Nanobody designs against a Kineococcus MarR family regulator

The starting design is a 122-residue nanobody modelled against a DNA-binding MarR family transcriptional regulator from Kineococcus. All structures and binding outcomes here are predictions, not measurements.

Target sequence: MSAPVPAVPAAPAPGVSVGLLDRLRAAALLQSAVAEALRDGDLTPDRWRCLAQVARQPGASMSDLVETLVMAPATASRAVDGLVDQGLVYRGLDPADRRRVVLRASAEGRRLLAALEERLAGL

Starting nanobody: QVQLQESGGGLVQAGGSLRLSCAVSGSISSLAVVDWYRQAPGKQRELVASLLRSGFTDYADSVKGRFTITRDNAKNTVYLQMNSLKPEDTAVYYCHALEDNEENIDSALDYWGQGTQVTVSS

Structure prediction before any mutation:
Amino acid sequence: MSAPVPAVPAAPAPGVSVGLLDRLRAAALLQSAVAEALRDGDLTPDRWRCLAQVARQPGASMSDLVETLVMAPATASRAVDGLVDQGLVYRGLDPADRRRVVLRASAEGRRLLAALEERLAGL
Amino acid sequence: QVQLQESGGGLVQAGGSLRLSCAVSGSISSLAVVDWYRQAPGKQRELVASLLRSGFTDYADSVKGRFTITRDNAKNTVYLQMNSLKPEDTAVYYCHALEDNEENIDSALDYWGQGTQVTVSS
Repeated sequence: MSAPVPAVPAAPAPGVSVGLLDRLRAAALLQSAVAEALRDGDLTPDRWRCLAQVARQPGASMSDLVETLVMAPATASRAVDGLVDQGLVYRGLDPADRRRVVLRASAEGRRLLAALEERLAGL
Repeated sequence: QVQLQESGGGLVQAGGSLRLSCAVSGSISSLAVVDWYRQAPGKQRELVASLLRSGFTDYADSVKGRFTITRDNAKNTVYLQMNSLKPEDTAVYYCHALEDNEENIDSALDYWGQGTQVTVSS
């Protein structure tokens, strides 16, 4: 049973430590496992990350999404455009500030996310 | 608005097959998700299969490889093909659908059928 490998702080060591290299390898393997689990589905890893965060943070702006996911703005923009084209995310105006554009997951998006998170739960 | 009507349930011997139908009043293409749920006596209602408008399907582990959800847009009907039936599949099966709420996108509209009984004898 694999566990998620978050970015965790570790004490620096002279040169590149085996612990840091092991954590970097684990992160890369996790990224590969996610990509493989999504290979035949409707979402790329970037789109999945964006959809998941939008569902968790309804009403987030693009800048909120970029900051939270630590994702390059152009990458996030392309992922969200794709999600909107798929009908999985909607853009709208913030009811509290109509000059602000915010993101929300559709019913289809939330159901797809739930199905994928179940498939990814062992990672 | 949207009404769902199940049919195709009945009594079947273990190892047999049934196909459930869910007729949708209105346009099936407006529904973001169509699901099948089931509820066995004394148990909680559980999700069995989902079909998203995109064509993505997902299944409960207990039915994978045996059940198939499909739709026929021309007939406004969603099907659940149930093969290799087991006594444990005995339940009332419900068609369920989700539609985005145009007035409040954070709150989906959901619709339920009345259910159809499936009984699998050993």

Numbering runs sequentially along each chain, without an antibody scheme. The binder's CDR1 and CDR2 lie against the target helix bearing Glu108, Arg111, Leu112 and Ala115. Binder Asp35 and Ser50 engage target Arg111, while binder Arg53 and Ser54 engage target Glu108. CDR3 reaches the target's strand residues Tyr90 and Arg104. Each design mutates the running best, initially this nanobody.

Design 1. Leucine 98 to phenylalanine, in CDR3, where the leucine only grazes target Ala107 and Arg111. For this binder, the mutation is predicted to hinder binding. No reliable pose emerges, possibly because the rigid ring needs more room than the site offers.

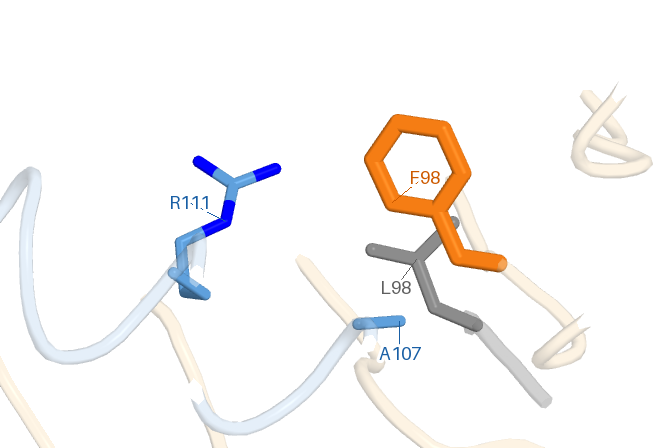
Leucine 98 to phenylalanine beside target Ala107 and Arg111, with the old side chain gray, the new one orange and target residues blue. These views use one predicted model apiece and draw its polar contacts as dashes; the description keeps to bonds found in a majority of the models.

Design 2. Isoleucine 105 to leucine, in CDR3, where the isoleucine rests on target Tyr90 and Arg104. The mutation yields a tighter predicted binder and is carried forward. Leu105 keeps both partners. Binder Ser107 gains a backbone hydrogen bond to target Arg110, while binder Arg53 loses one to target Glu108. Moving the side-chain branch away from the backbone may let the loop settle more comfortably.

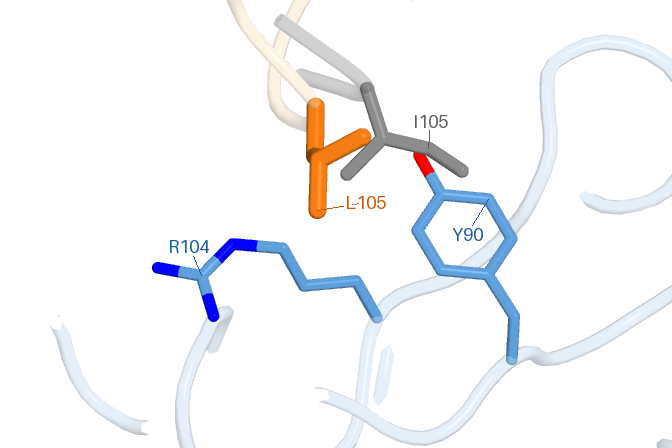
Isoleucine 105 to leucine beside target Tyr90 and Arg104.

Design 3. Leucine 98 to phenylalanine, now alongside Leu105, with Leu98 still brushing target Ala107 and Arg111. The computed verdict is strongly detrimental. The binder cannot be placed with confidence, so the change at 105 apparently makes no room for the ring.

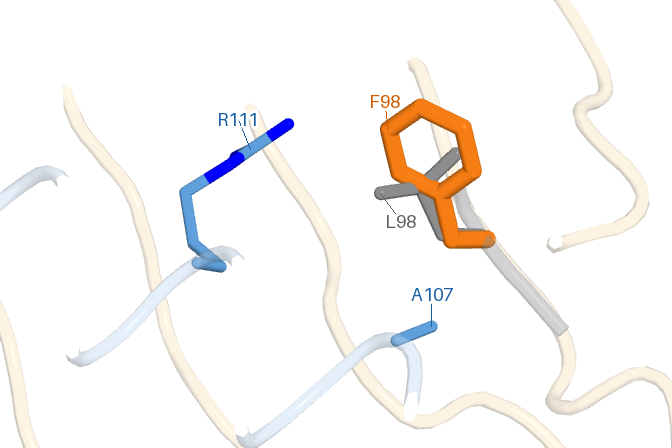
Leucine 98 to phenylalanine near target Ala107 and Arg111.

Design 4. Aspartate 100 to leucine, in CDR3. The aspartate lies against target Tyr90 and hydrogen-bonds to the backbone of target Ala107. Carrying leucine, the binder is predicted to bind far worse than the running best, with no dependable pose. Leucine is similar in shape but cannot hydrogen-bond, which suggests the polar link matters.

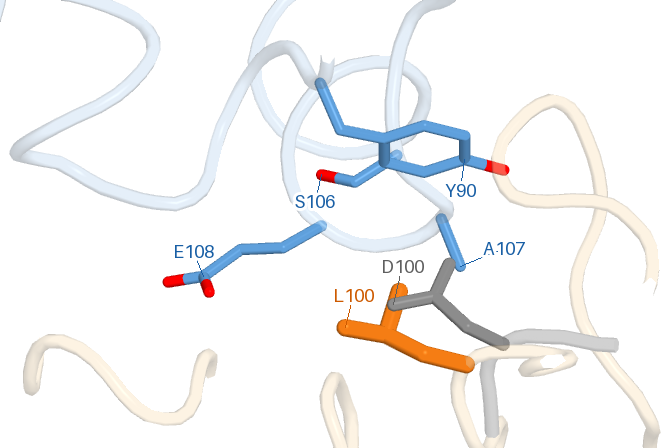
Aspartate 100 to leucine with target Tyr90, Ser106, Ala107 and Glu108.

Design 5. Alanine 32 to lysine, in CDR1, where the methyl group meets target Glu108. The model indicates severely impaired binding and finds no convincing arrangement. Lysine could in principle pair with the glutamate, but the space is probably too shallow for it.

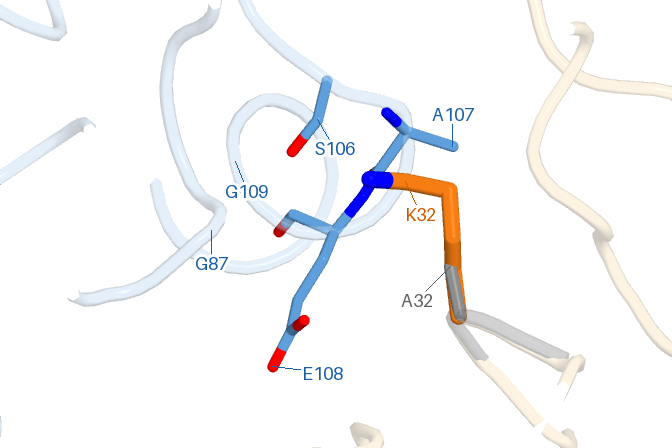
Alanine 32 to lysine near target Gly87, Ala107 and Glu108.

Design 6. Leucine 98 to glycine, removing the side chain that skims target Ala107 and Arg111. In the prediction, this variant looks like a much worse binder than the running best, and its placement is uncertain. Such light contacts hardly explain the loss; leucine may also support the shape of CDR3.

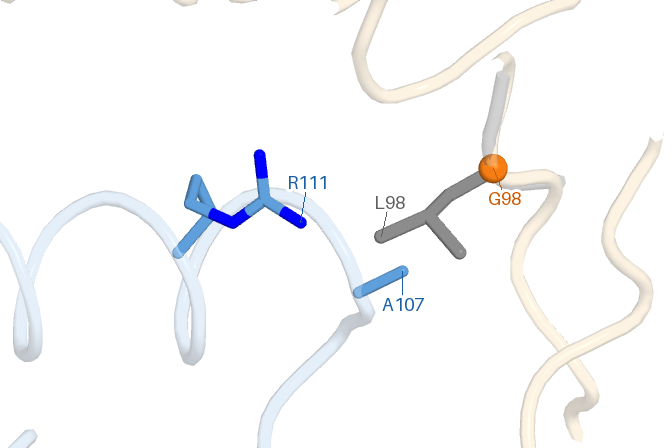
Leucine 98 to glycine beside target Ala107 and Arg111.

Design 7. Serine 50 to glutamate in CDR2, with aspartate 100 to methionine and serine 107 to aspartate in CDR3. Ser50 hydrogen-bonds to target Arg111, Asp100 holds target Tyr90 and Ala107, and Ser107 makes a backbone bond to target Arg110. Together the mutations are predicted to hinder binding greatly, leaving no credible pose. Losing Asp100 would fit design 4, but the effects cannot be separated.

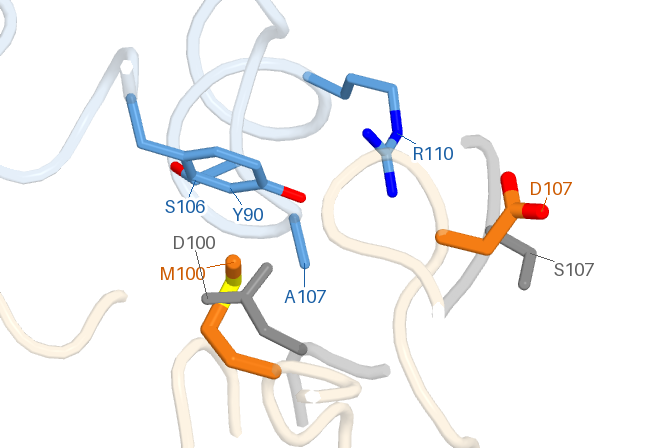
Aspartate 100 to methionine and serine 107 to aspartate, with target Tyr90, Ala107 and Arg110.

Design 8. Alanine 32 to arginine, at the CDR1 contact with target Glu108. This yields a far looser predicted binder with no settled position. As with lysine, bulk seems to outweigh any benefit of complementary charge.

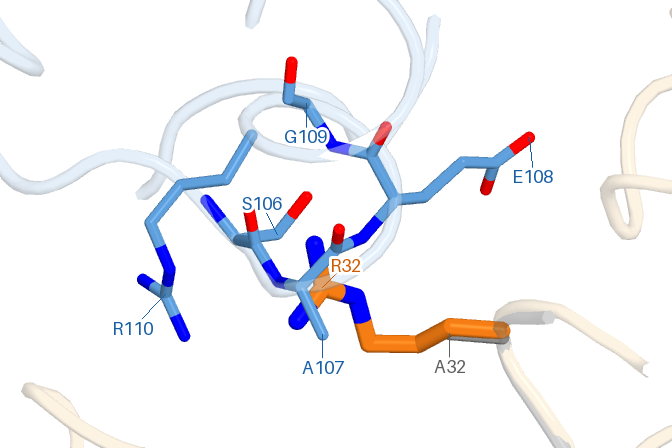
Alanine 32 to arginine near target Ala107, Glu108 and Arg110.

Design 9. Valine 33 to isoleucine, in CDR1, where valine presses against target Arg111. The modelled effect is highly detrimental, and no trustworthy complex forms. One extra carbon may be enough to crowd the arginine.

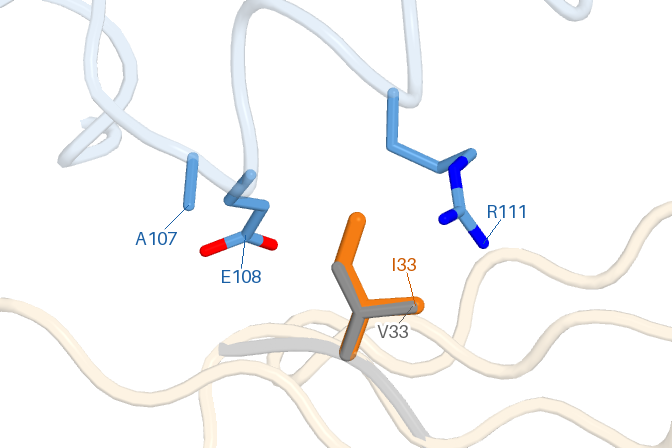
Valine 33 to isoleucine with target Ala107, Glu108 and Arg111.

Design 10. Serine 50 to methionine, aspartate 58 to asparagine and leucine 105 to methionine. Ser50 hydrogen-bonds to target Arg111, Asp58 in CDR2 touches target Ala115 near the like-charged Glu118, and Leu105 lies on target Tyr90 and Arg104. Carrying all three, the binder is predicted to bind better and becomes the running best. Met50 lies along Arg111, and Asn58 keeps Ala115 while hydrogen-bonding to target Arg119. Met105 keeps Tyr90, leaves Arg104 and makes a backbone bond to target Arg110, as binder Ser107 loses its own. Binder Phe56 adds contacts with target Asp40, Gly41 and Leu116. Relieved repulsion and broader packing plausibly contribute, though no single mutation can be credited.

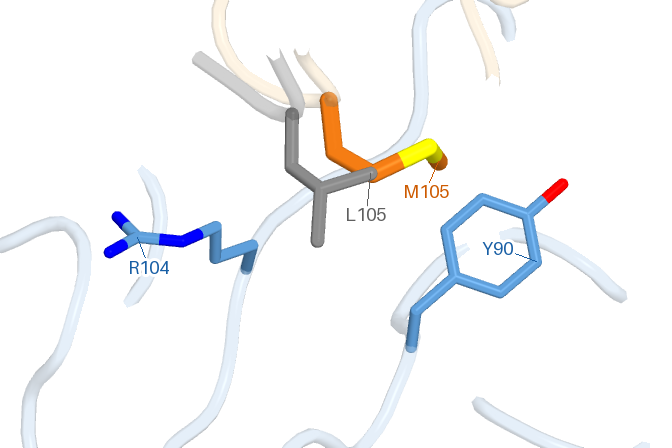
Leucine 105 to methionine beside target Tyr90 and Arg104.

Design 11. Phenylalanine 56 to aspartate, in CDR2. The ring nestles among target Asp40, Gly41, Leu112, Ala115, Leu116 and Arg119. Modelling gives sharply impaired binding and no reliable pose. A small charged group probably cannot cover this partly hydrophobic patch, and Asp40 may repel it.

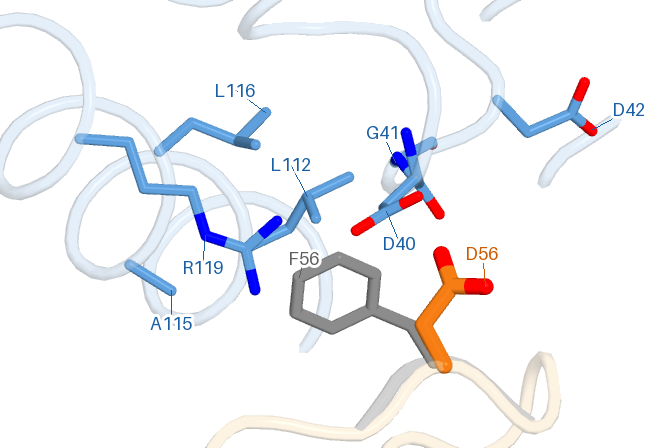
Phenylalanine 56 to aspartate among target Asp40, Gly41, Leu112, Ala115, Leu116 and Arg119.

Design 12. Phenylalanine 56 to tryptophan, asparagine 58 to valine and leucine 98 to asparagine. Phe56 covers the patch around target Leu112, Asn58 contacts target Ala115 and Arg119, and Leu98 now leans on target Arg111. The variant looks like a far worse binder in the model, which cannot dock it confidently. A larger ring, a lost hydrogen bond or the new polarity at 98 could each be responsible.

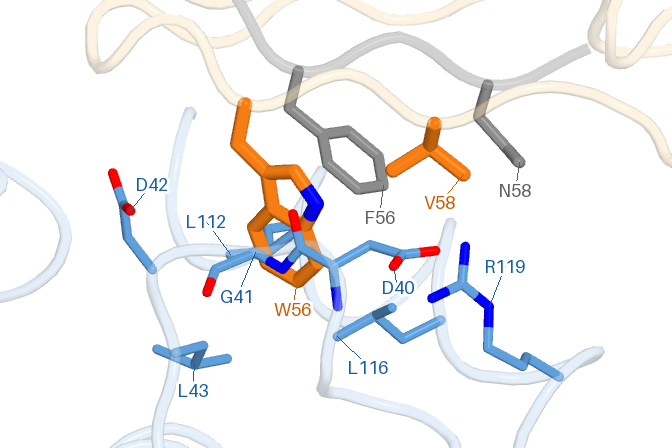
Phenylalanine 56 to tryptophan and asparagine 58 to valine, near target Asp40, Leu112, Leu116 and Arg119.

Design 13. Leucine 98 to phenylalanine, this time with the leucine resting against target Arg111. For this binder, the mutation is expected to hinder binding severely. The pose is unresolved, consistent with a site that suits leucine's size and shape.

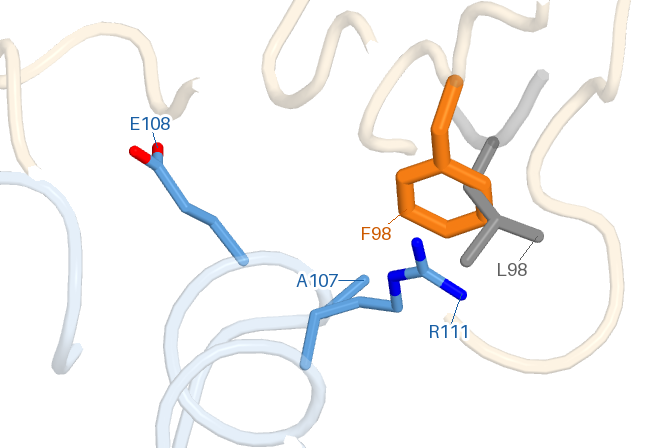
Leucine 98 to phenylalanine with target Ala107, Glu108 and Arg111.

Design 14. Valine 33 to isoleucine, now in the Met50 background, with valine still against target Arg111. The result is a much looser predicted binder without a convincing pose. Crowding at the arginine remains the likely cause.

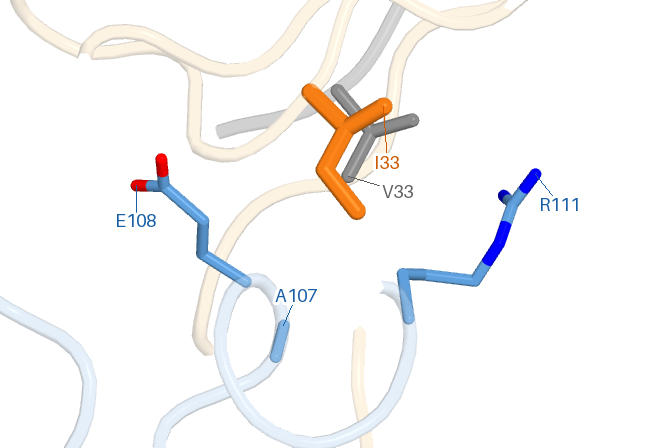
Valine 33 to isoleucine near target Ala107, Glu108 and Arg111.

Design 15. Aspartate 35 to phenylalanine, at the CDR1 salt bridge to target Arg111. The computed verdict is strongly detrimental, with no dependable placement. The arginine loses its countercharge, and stacking against a bulky ring apparently cannot compensate.

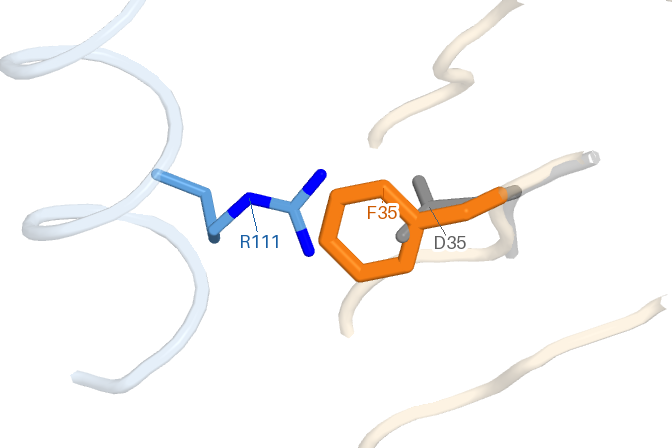
Aspartate 35 to phenylalanine beside target Arg111.

Design 16. Methionine 50 to serine, leucine 52 to phenylalanine and asparagine 58 to aspartate, all in CDR2. Met50 touches target Arg111, Leu52 touches target Glu108 and Leu112, and Asn58 touches target Ala115 and Arg119. With these, the binder is predicted to bind far worse and has no assured pose. Ser50 and Asp58 were tolerated earlier, which casts suspicion on the ring at 52 without isolating it.

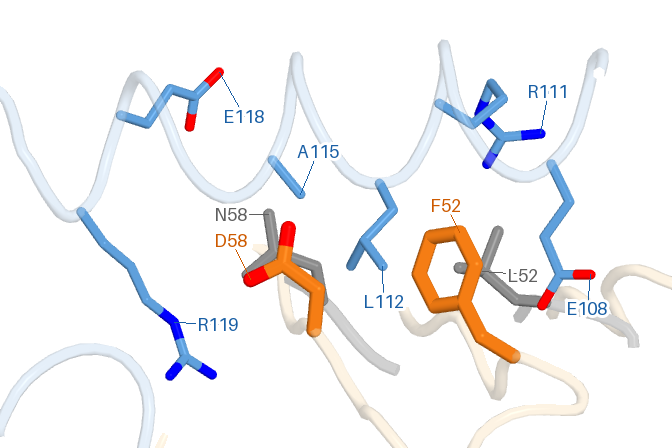
Leucine 52 to phenylalanine and asparagine 58 to aspartate, with target Glu108, Leu112, Glu118 and Arg119.

Design 17. Valine 33 to serine, at the CDR1 contact with target Arg111. The model reports improved binding, and the mutation is carried forward. Ser33 scarcely reaches Arg111, but the binder's framework Tyr37 now hydrogen-bonds to that arginine and binder Leu52 packs against it. Binder Ala32 also meets target Ala107. A smaller residue seems to let the arginine settle among better partners, which fits the losses with isoleucine.

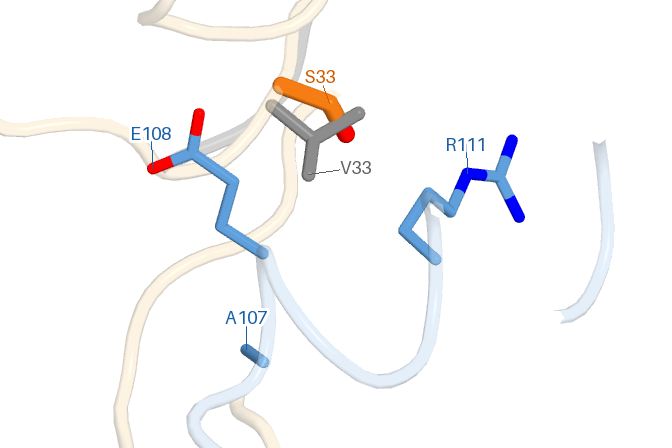
Valine 33 to serine with target Ala107, Glu108 and Arg111.

Design 18. Alanine 32 to glycine, where the methyl group now contacts target Ala107 and Glu108. The variant looks like a much worse binder in the prediction. Gly32 only grazes Glu108, which loses its salt bridge to binder Arg53 and its backbone bond with binder Ser54, and ends up near the like-charged binder Asp100. Binder Leu52 leaves target Arg111. The methyl group probably keeps this region in register.

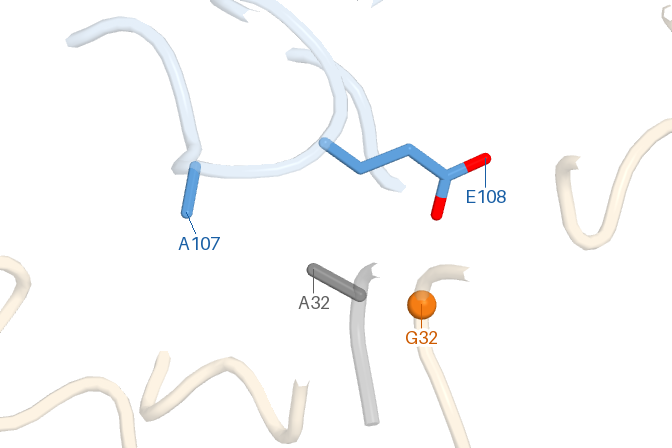
Alanine 32 to glycine beside target Ala107 and Glu108.

The overall best is design 17, with Ser33, Met50, Asn58 and Met105. It has a confidently modelled interface and is predicted to bind far better than the start.

Final nanobody: QVQLQESGGGLVQAGGSLRLSCAVSGSISSLASVDWYRQAPGKQRELVAMLLRSGFTNYADSVKGRFTITRDNAKNTVYLQMNSLKPEDTAVYYCHALEDNEENMDSALDYWGQGTQVTVSS

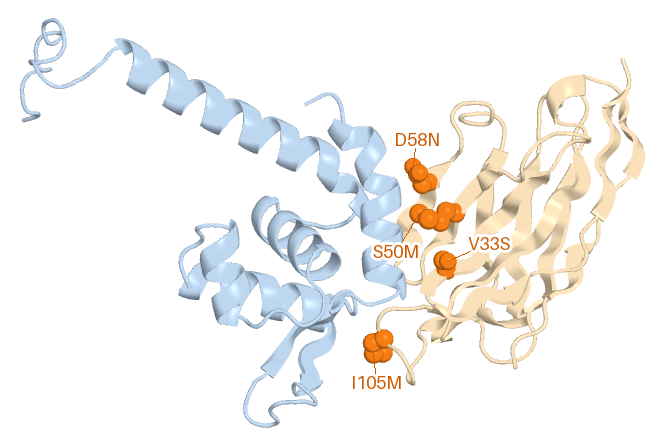
The final complex, with the target pale blue, the binder pale orange and side chains that differ from the start as orange spheres.

The predictions favor a binder that surrounds target Arg111 with an acid at 35, a hydrogen-bonding Tyr37, flexible nonpolar chains at 50, 52 and 98, and a small residue at 33. At target Glu108 they favor the methyl of binder Ala32, supported by Arg53 and Ser54. Binder Phe56 suits the patch around target Leu112 and Leu116, and neutral Asn58 suits target Arg119, although Asn58 and both methionines appear only in combination. In CDR3, Asp100 and Met105 hold target Tyr90, while Asp106 pairs with target Arg104. The models argue against long side chains or glycine at 32, extra bulk at 33, phenylalanine or glycine at 98, a small acid at 56, and nonpolar replacements for the aspartates at 35 and 100.